Side-chain choices in a minibinder for a ferredoxin family protein

A tyrosine set in a loop, between a valine and a cysteine, is the most distinctive residue of this site on a ferredoxin family protein from Chloroflexota. The site also includes a phenylalanine, histidines and a helix rich in arginine and lysine.

Target sequence: MSARDDVLPGLEEKYQLYLGIPRHLIPWHPTIDPEKCVGCKECIKFCHDTVYAYDKDKRKVYVANPWHCQVYCQSCTHACNKDAITFPDRREVKARIRELRAQYPPA

Starting minibinder, 85 residues: MSELEELVKEFSDKEAKQVLEEIIEIMKKVGPDEESMEAIMELFNKKLSKFVKKKGRKEVKADFRLFHKFHEAMQDYFQKRILSS

The predicted pose of the binder on its target:
């Protein structure tokens, strides 16, 4: 089975795979609590991978490109003064990757 | 490794450089495998958190973009070595 055949359509090539696993199958990305977000846009400025975008109508930030987030990266939490950004439990994501590795062995 | 070392030169804060140099030295000592990669990424997150608490978010804000690029370069370093082994 080729991992390239299983990637998310429309996802830019640099974001398609994590160590040979289709990136979108790995549940690692930020979640923004809209009740805590004040729309300061510091996370947008921080993240070079354009994970975040600004919703002008709600005046809040949202996760526009979850699969652009680098697996295990959570440095953007330091950019948010309102603690609105959370990430999954690393242990659960690691366990999921191990399951996926059986289906997508490293090359 | 040269990409990581070049990125460190872009930081103006001397303490930030020292933190990242420590990480580079550890990276030279660990194997290129998924467990080491995950451990290094966790270490980076912990050291960045401590640095932000010490310096204050306002002072570190100027270097946030560089810290993100450094994380990307670390991941690229491991991925290339793991996939080429």
């Amino acid at each position: 089975m080729s991992a390239r055949d299983d990637v998310l359509p429309g996802l830019e090539e640099k974001y398609q795979l994590y160590l040979g696993i289709p990136r979108h199958l790995i549940p690692w990305h930020p979640t923004i609590d809209p009740e805590k977000c004040v729309g300061c846009k510091e996370c947008i400025k921080f993240c070079h991978d354009t994970v975040y975008a600004y919703d002008k109508d709600k005046r809040k930030v949202y996760v526009a490109n979850p699969w652009h987030c680098q697996v295990y990266c959570q440095s953007c939490t330091h950019a948010c003064n309102k603690d609105a950004i959370t990430f999954p439990d690393r242990r659960e994501v690691k366990a999921r990757i191990r399951e996926l590795r059986a289906q997508y062995p490293p090359a | 490794m040269s990409e990581l070392e070049e990125l460190v030169k872009e930081f103006s804060d001397k303490e930030a450089k020292q933190v990242l140099e420590e990480i580079i030295e550890i990276m030279k000592k660990v194997g290129p495998d998924e467990e080491s990669m995950e451990a290094i990424m966790e270490l980076f997150n912990k050291k960045l958190s401590k640095f932000v608490k010490k310096k204050g978010r306002k002072e570190v804000k100027a270097d946030f973009r560089l810290f993100h690029k450094f994380h990307e370069a670390m991941q690229d370093y491991f991925q290339k070595r793991i996939l080429s082994s």

The binder meets the target with its third and fourth helices. Every structure and binding outcome here comes from computation, not experiment. Each step is compared with the parent, the best design so far.

Leucine in place of Glu72, on the binder's fourth helix, renders it no more or less sticky in the prediction. The glutamate lies near the target's like-charged Asp49 and rests against its Gln70. Leucine removes the charge and still meets Gln70, but binder His71 loses its hydrogen bond to that glutamine, so the effects may cancel. The parent stays.

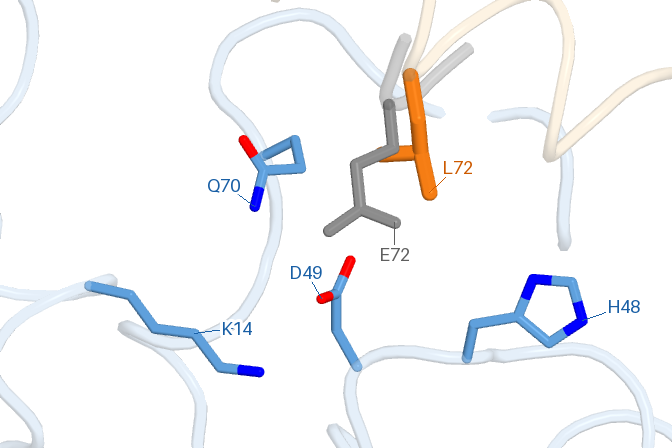
Leucine in place of Glu72 near target His48, Asp49 and Gln70, with the old side chain gray, the new one orange and target residues blue. Throughout, dashed lines are the polar contacts of just the one model drawn; a bond that most other predictions lack is treated as absent in the text.

With asparagine in place of Lys69, on the same helix, the target is predicted to be bound about as well as by the parent. Packing against target His48 becomes a hydrogen bond to it, apparently an even trade, and lysine is retained.

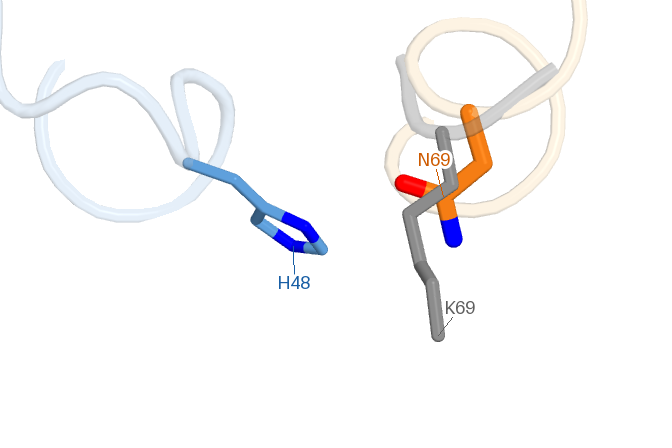
Asparagine in place of Lys69, with target His48.

Tryptophan in place of Phe64, also on the fourth helix, likely leaves complex formation unaffected. Either ring lies against target Phe46, His78 and Ala79, so the extra bulk finds no new partner. Binder Arg65 gains a hydrogen bond to the backbone of target Lys45, but the parent stands.

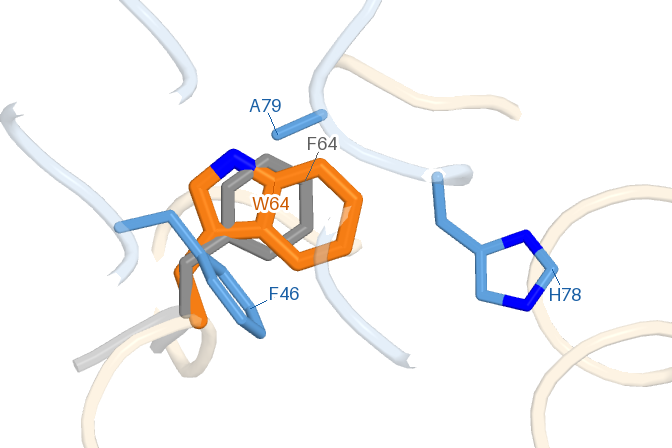
Tryptophan in place of Phe64, with target Phe46, His78 and Ala79.

Consider lysine in place of the neighboring Arg65, which tends to leave modelled binding alone. Arginine leans on target His48, whereas lysine only grazes His48 and Phe46. Farther along, binder Leu83 reaches target Pro106. The substitution is not kept.

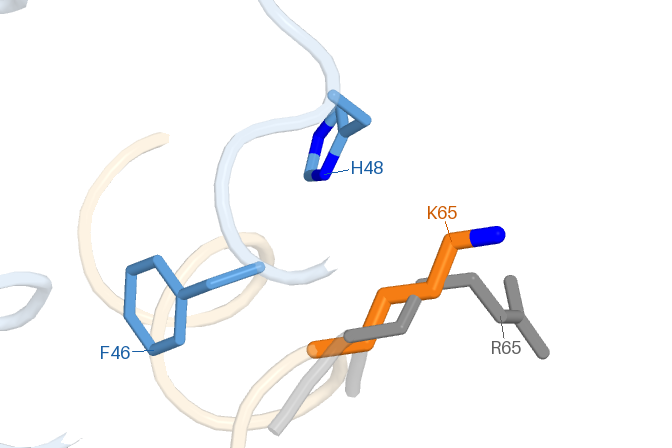
Lysine in place of Arg65, with target Phe46 and His48.

Glutamine in place of Lys69 makes the binder about equally sticky in the model. It rests on target His48 as lysine does, while binder Glu38 loses a backbone hydrogen bond to target Arg90. As with asparagine, the positive charge seems dispensable. The parent is unchanged.

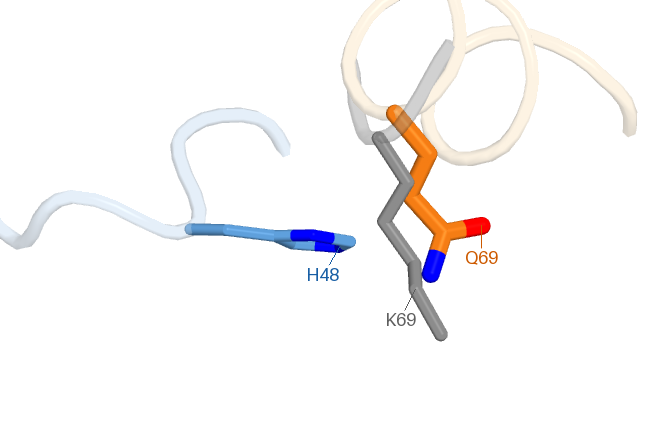
Glutamine in place of Lys69, with target His48.

Given aspartate in place of Arg65, the target should be bound as well as before, by prediction. Aspartate keeps the packing on target His48 and adds a hydrogen bond to it. Even reversing the charge matters little, which suggests a permissive position. Arginine stays.

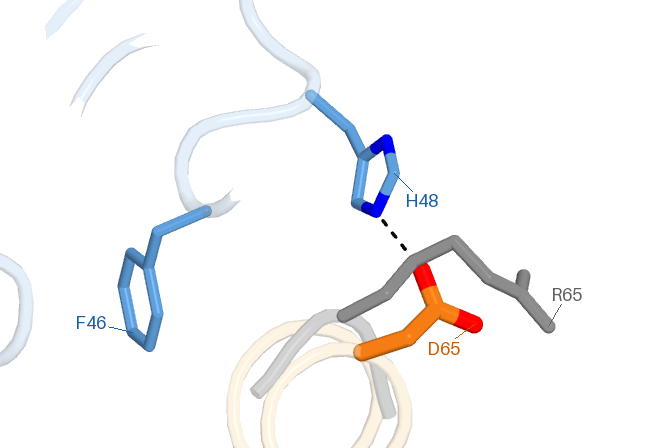
Aspartate in place of Arg65, with target Phe46 and His48.

Serine in place of Glu35 on the third helix, together with phenylalanine in place of Gln75 on the fourth, likely has no net effect on complex formation. Serine gives up salt bridges to target Lys94 and Arg98. Phenylalanine exchanges a hydrogen bond to the backbone of target Val71 for packing on Tyr18. A loss could be masking a gain, or both could be unimportant. Neither is kept.

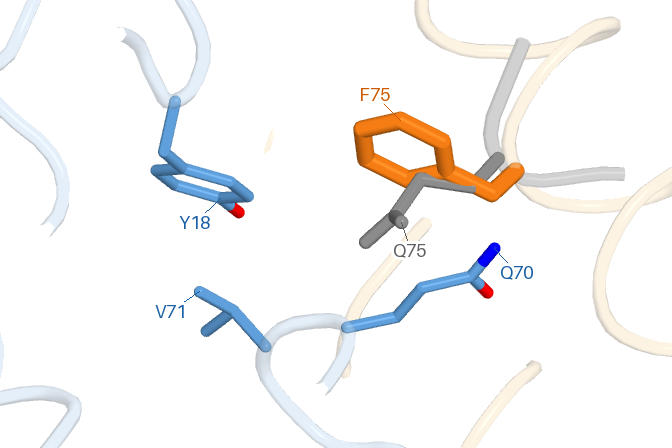
Phenylalanine in place of Gln75, with target Tyr18, Gln70 and Val71.

Consider aspartate in place of Glu35 with histidine in place of the binder's Glu42, a third-helix pair that improves predicted binding. The shorter acid preserves the salt bridges to target Lys94 and Arg98. Histidine rests on target Arg90, as the glutamate does, and adds a hydrogen bond to it. Binder Met41 and Asn45 now pack on target Tyr72 and Gln74, respectively, although binder Glu38 loses its backbone bond to Arg90. The helix may be seated more closely, but the credit cannot be divided. This design becomes the parent.

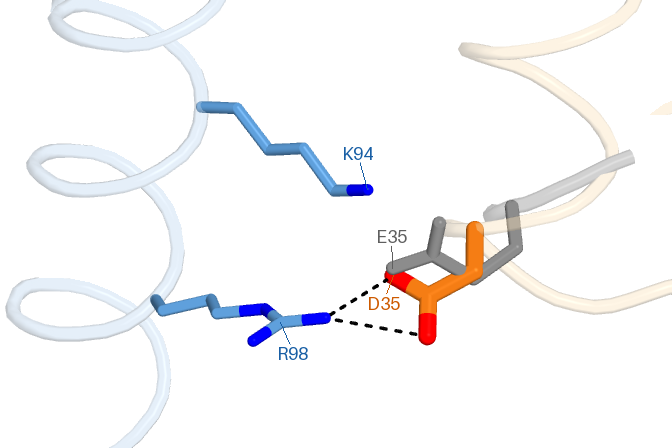
Aspartate in place of Glu35, with target Lys94 and Arg98.

Leucine in place of Glu38 and phenylalanine in place of His42, both on the third helix, render the binder far less sticky in the prediction. Leucine still touches target Tyr72, Arg90 and Lys94, but cannot form the glutamate's salt bridges to the latter two. Phenylalanine lies on Arg90 without the histidine's hydrogen bond. Binder Met41 and Asn45 also lose their contacts with Tyr72. Presumably this charged patch is poorly served by nonpolar partners, though neither substitution is tested alone. Both are dropped.

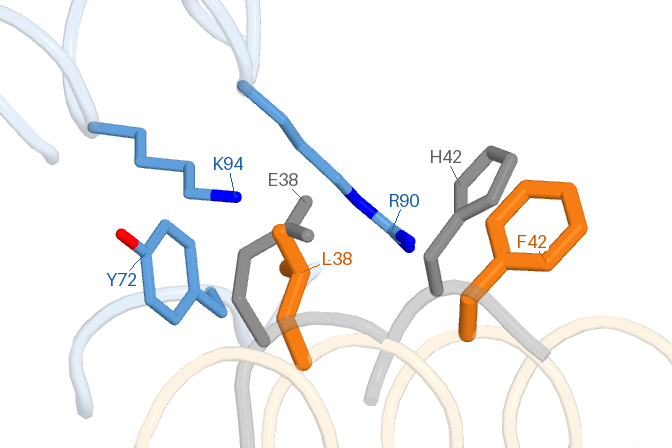
Leucine in place of Glu38 and phenylalanine in place of His42, with target Tyr72, Arg90 and Lys94.

With aspartate in place of Glu72, the target is expected to be bound as well as by the parent. The shorter side chain hydrogen-bonds to target Gln70 instead of packing on it, and remains near the negative Asp49. Since leucine is also neutral here, that repulsion seems to cost little. Glutamate stays.

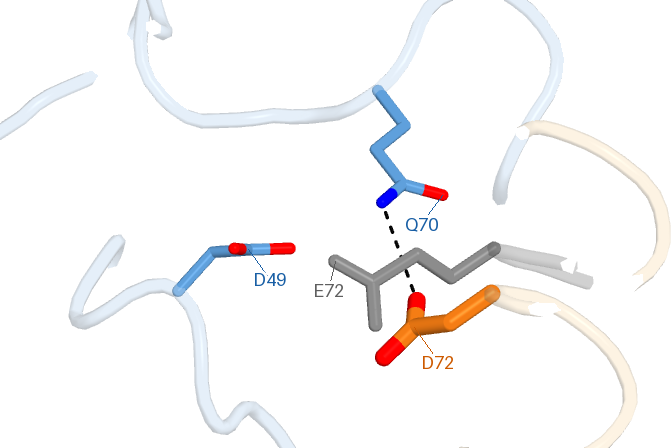
Aspartate in place of Glu72, with target Asp49 and Gln70.

Asparagine in place of Val52, on the third helix, disfavors complex formation in the model. Both residues pack on target His78, and asparagine even adds a hydrogen bond, so the contacts do not explain the decline. One possibility is that an amide pays more for shedding water than the bond returns. Valine is retained.

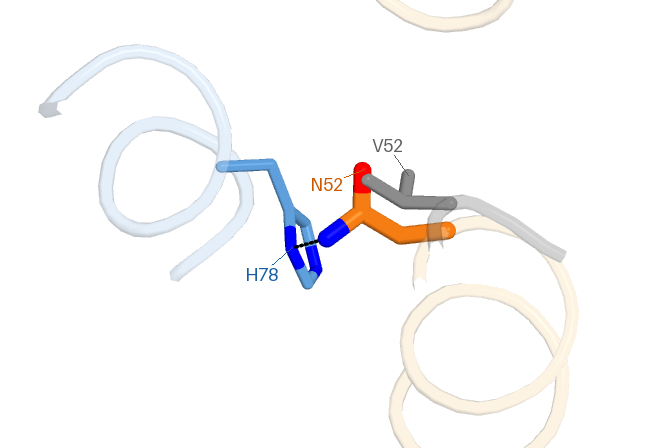
Asparagine in place of Val52, with target His78.

Consider threonine in place of Leu48, a turn earlier, which leaves predicted binding about where it was. Leucine covers target Ser75 and His78, while the smaller threonine only brushes His78. New hydrogen bonds may compensate, from binder His68 to target Asp49 and from binder His71 to the backbone of target Cys73. The parent stands.

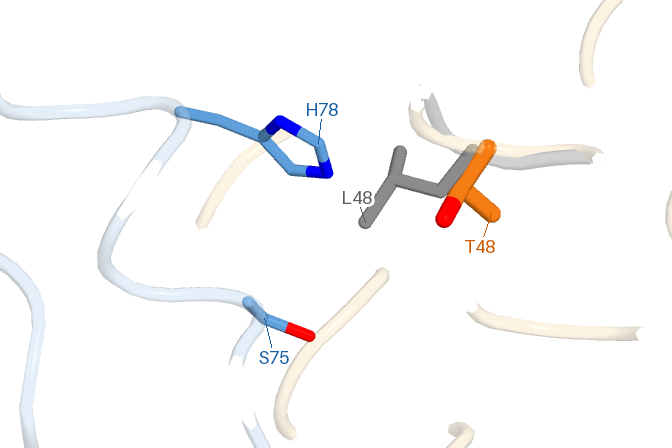
Threonine in place of Leu48, with target Ser75 and His78.

Aspartate in place of Glu38 makes the binder less sticky, as computed. The salt bridges to target Arg90 and Lys94 survive, but the shorter side chain no longer packs on target Tyr72, and binder Met41 loses that ring too. Charge alone seems insufficient, and the glutamate's length probably matters as well. It stays.

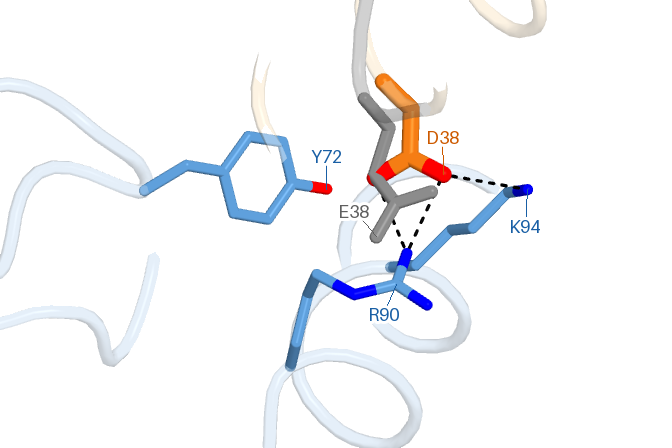
Aspartate in place of Glu38, with target Tyr72, Arg90 and Lys94.

With arginine in place of Lys61, on the fourth helix, the target is predicted to be held equally well. Lysine forms a salt bridge with the target's Glu42, which arginine scarcely reaches. That bridge appears to contribute little, and the parent is unchanged.

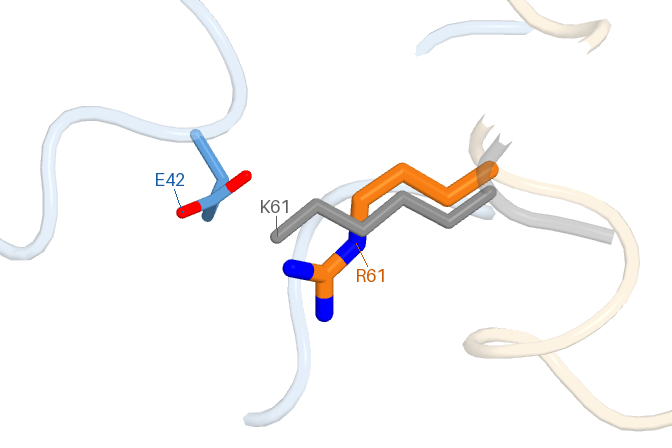
Arginine in place of Lys61, with target Glu42.

Glutamine in place of Glu38, combined with glutamate in place of Gln75, is expected to disfavor complex formation. Glutamine keeps the packing on target Tyr72 and Lys94 but forfeits the salt bridges to Arg90 and Lys94. The new glutamate loses the hydrogen bond to the backbone of target Val71, and binder Ile82 slips off target Leu19. The result fits a need for both charge and length at position 38, although position 75 may share the blame. Neither substitution is kept.

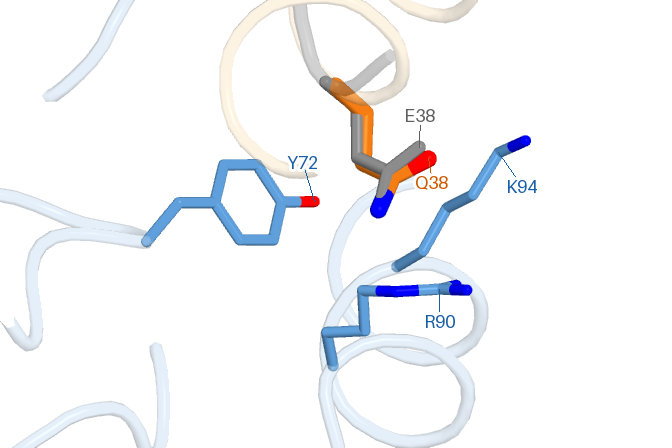
Glutamine in place of Glu38, with target Tyr72, Arg90 and Lys94.

Consider phenylalanine in place of Val60, on the fourth helix, which improves modelled binding. Valine makes no consistent contact with the target, whereas the ring reaches its Phe46, His78 and Ala79. Binder Phe64 leaves His78 and picks up target Lys45, and binder His68 gains a hydrogen bond to target Asp49. The benefit probably comes from covering a largely nonpolar patch from a previously idle position, which enlarging Phe64 does not do. This is the new parent.

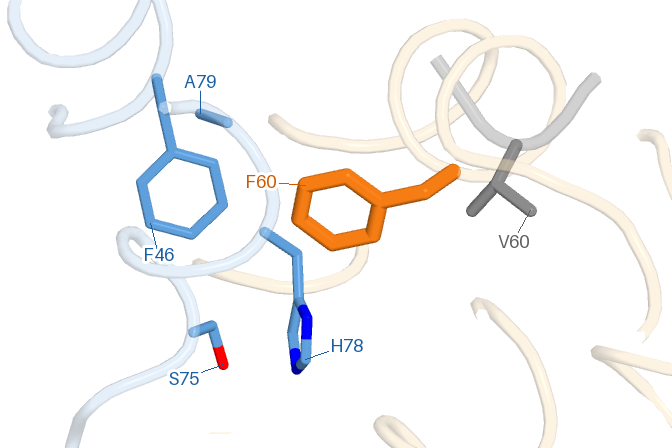
Phenylalanine in place of Val60, with target Phe46, Ser75, His78 and Ala79.

Valine in place of Met37, on the third helix, renders the binder stickier in the prediction. Methionine lies against target Tyr18, while valine meets Leu19, a natural partner for a branched nonpolar side chain. Binder Glu34 moves from Leu19 to target Ile97 and Arg98, and binder Glu38 adds packing on target Arg90. The smaller residue may let the helix settle better, and it is carried forward.

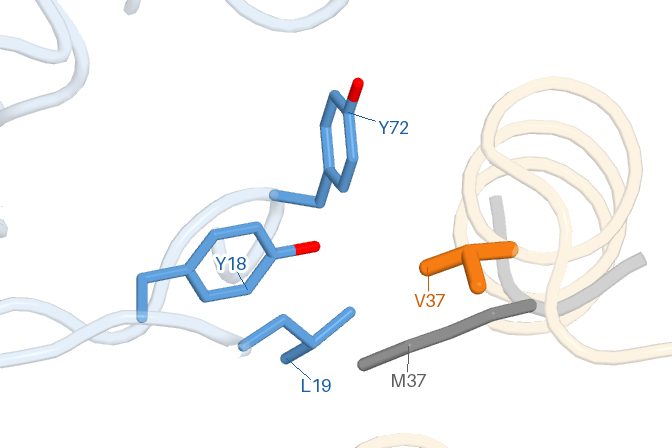
Valine in place of Met37, with target Tyr18, Leu19 and Tyr72.

With serine in place of His68, on the fourth helix, the target is predicted to be bound worse than by the parent. Histidine packs on target Phe46, His48 and Asp49 and hydrogen-bonds to Asp49. Serine still touches Phe46 and bonds to His48, but loses Asp49, and binder Arg65 no longer rests on His48. A small hydroxyl apparently cannot replace a ring that offers both surface and polarity. Histidine stays.

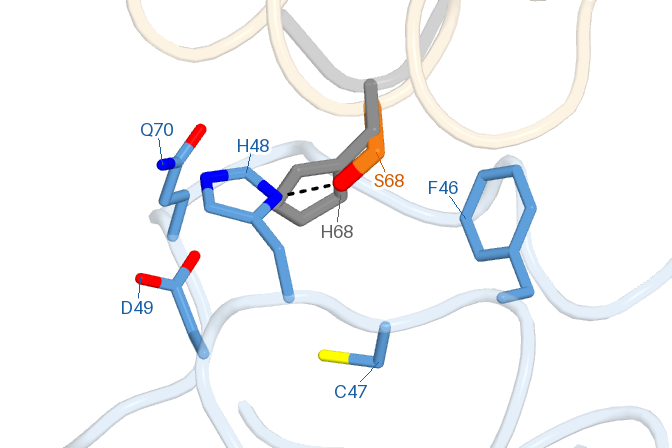
Serine in place of His68, with target Phe46, Cys47, His48, Asp49 and Gln70.

The best design overall therefore carries Asp35, Val37, His42 and Phe60. It is predicted to bind far better than the starting design, with a confidently modelled interface.

Final sequence: MSELEELVKEFSDKEAKQVLEEIIEIMKKVGPDEDSVEAIMHLFNKKLSKFVKKKGRKEFKADFRLFHKFHEAMQDYFQKRILSS

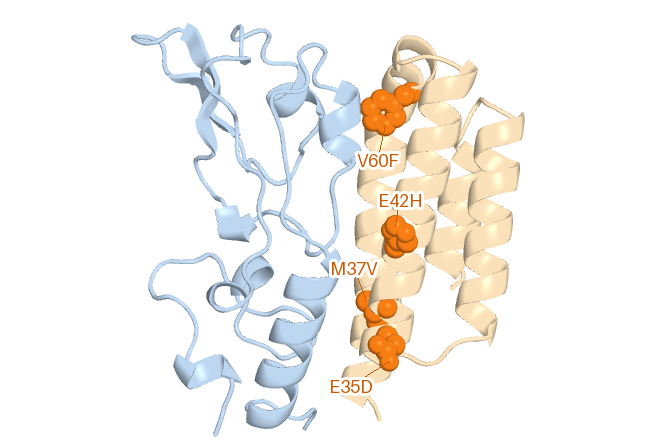
The whole final complex, with the target pale blue, the binder pale orange and side chains that differ from the start as orange spheres.

The predictions favor a binder that matches each part of this target in kind. On the third helix, they favor glutamate at position 38, charged for target Arg90 and Lys94 and long enough for Tyr72. Aspartate at 35 and histidine at 42 are favored as a pair against the same basic patch, with valine at 37 against target Leu19. On the fourth helix, they favor an aromatic ring at 60 over target Phe46, His78 and Ala79, and histidine at 68 beside target Asp49. Binder positions 48, 61, 64, 65, 69 and 72 tolerate the alternatives tried.

The predictions argue against shortening Glu38 and, less directly, against neutralizing it, especially by making both 38 and 42 nonpolar. They also disfavor shrinking His68 to serine, or trading the nonpolar Val52 for an amide against target His78, even when that adds a hydrogen bond.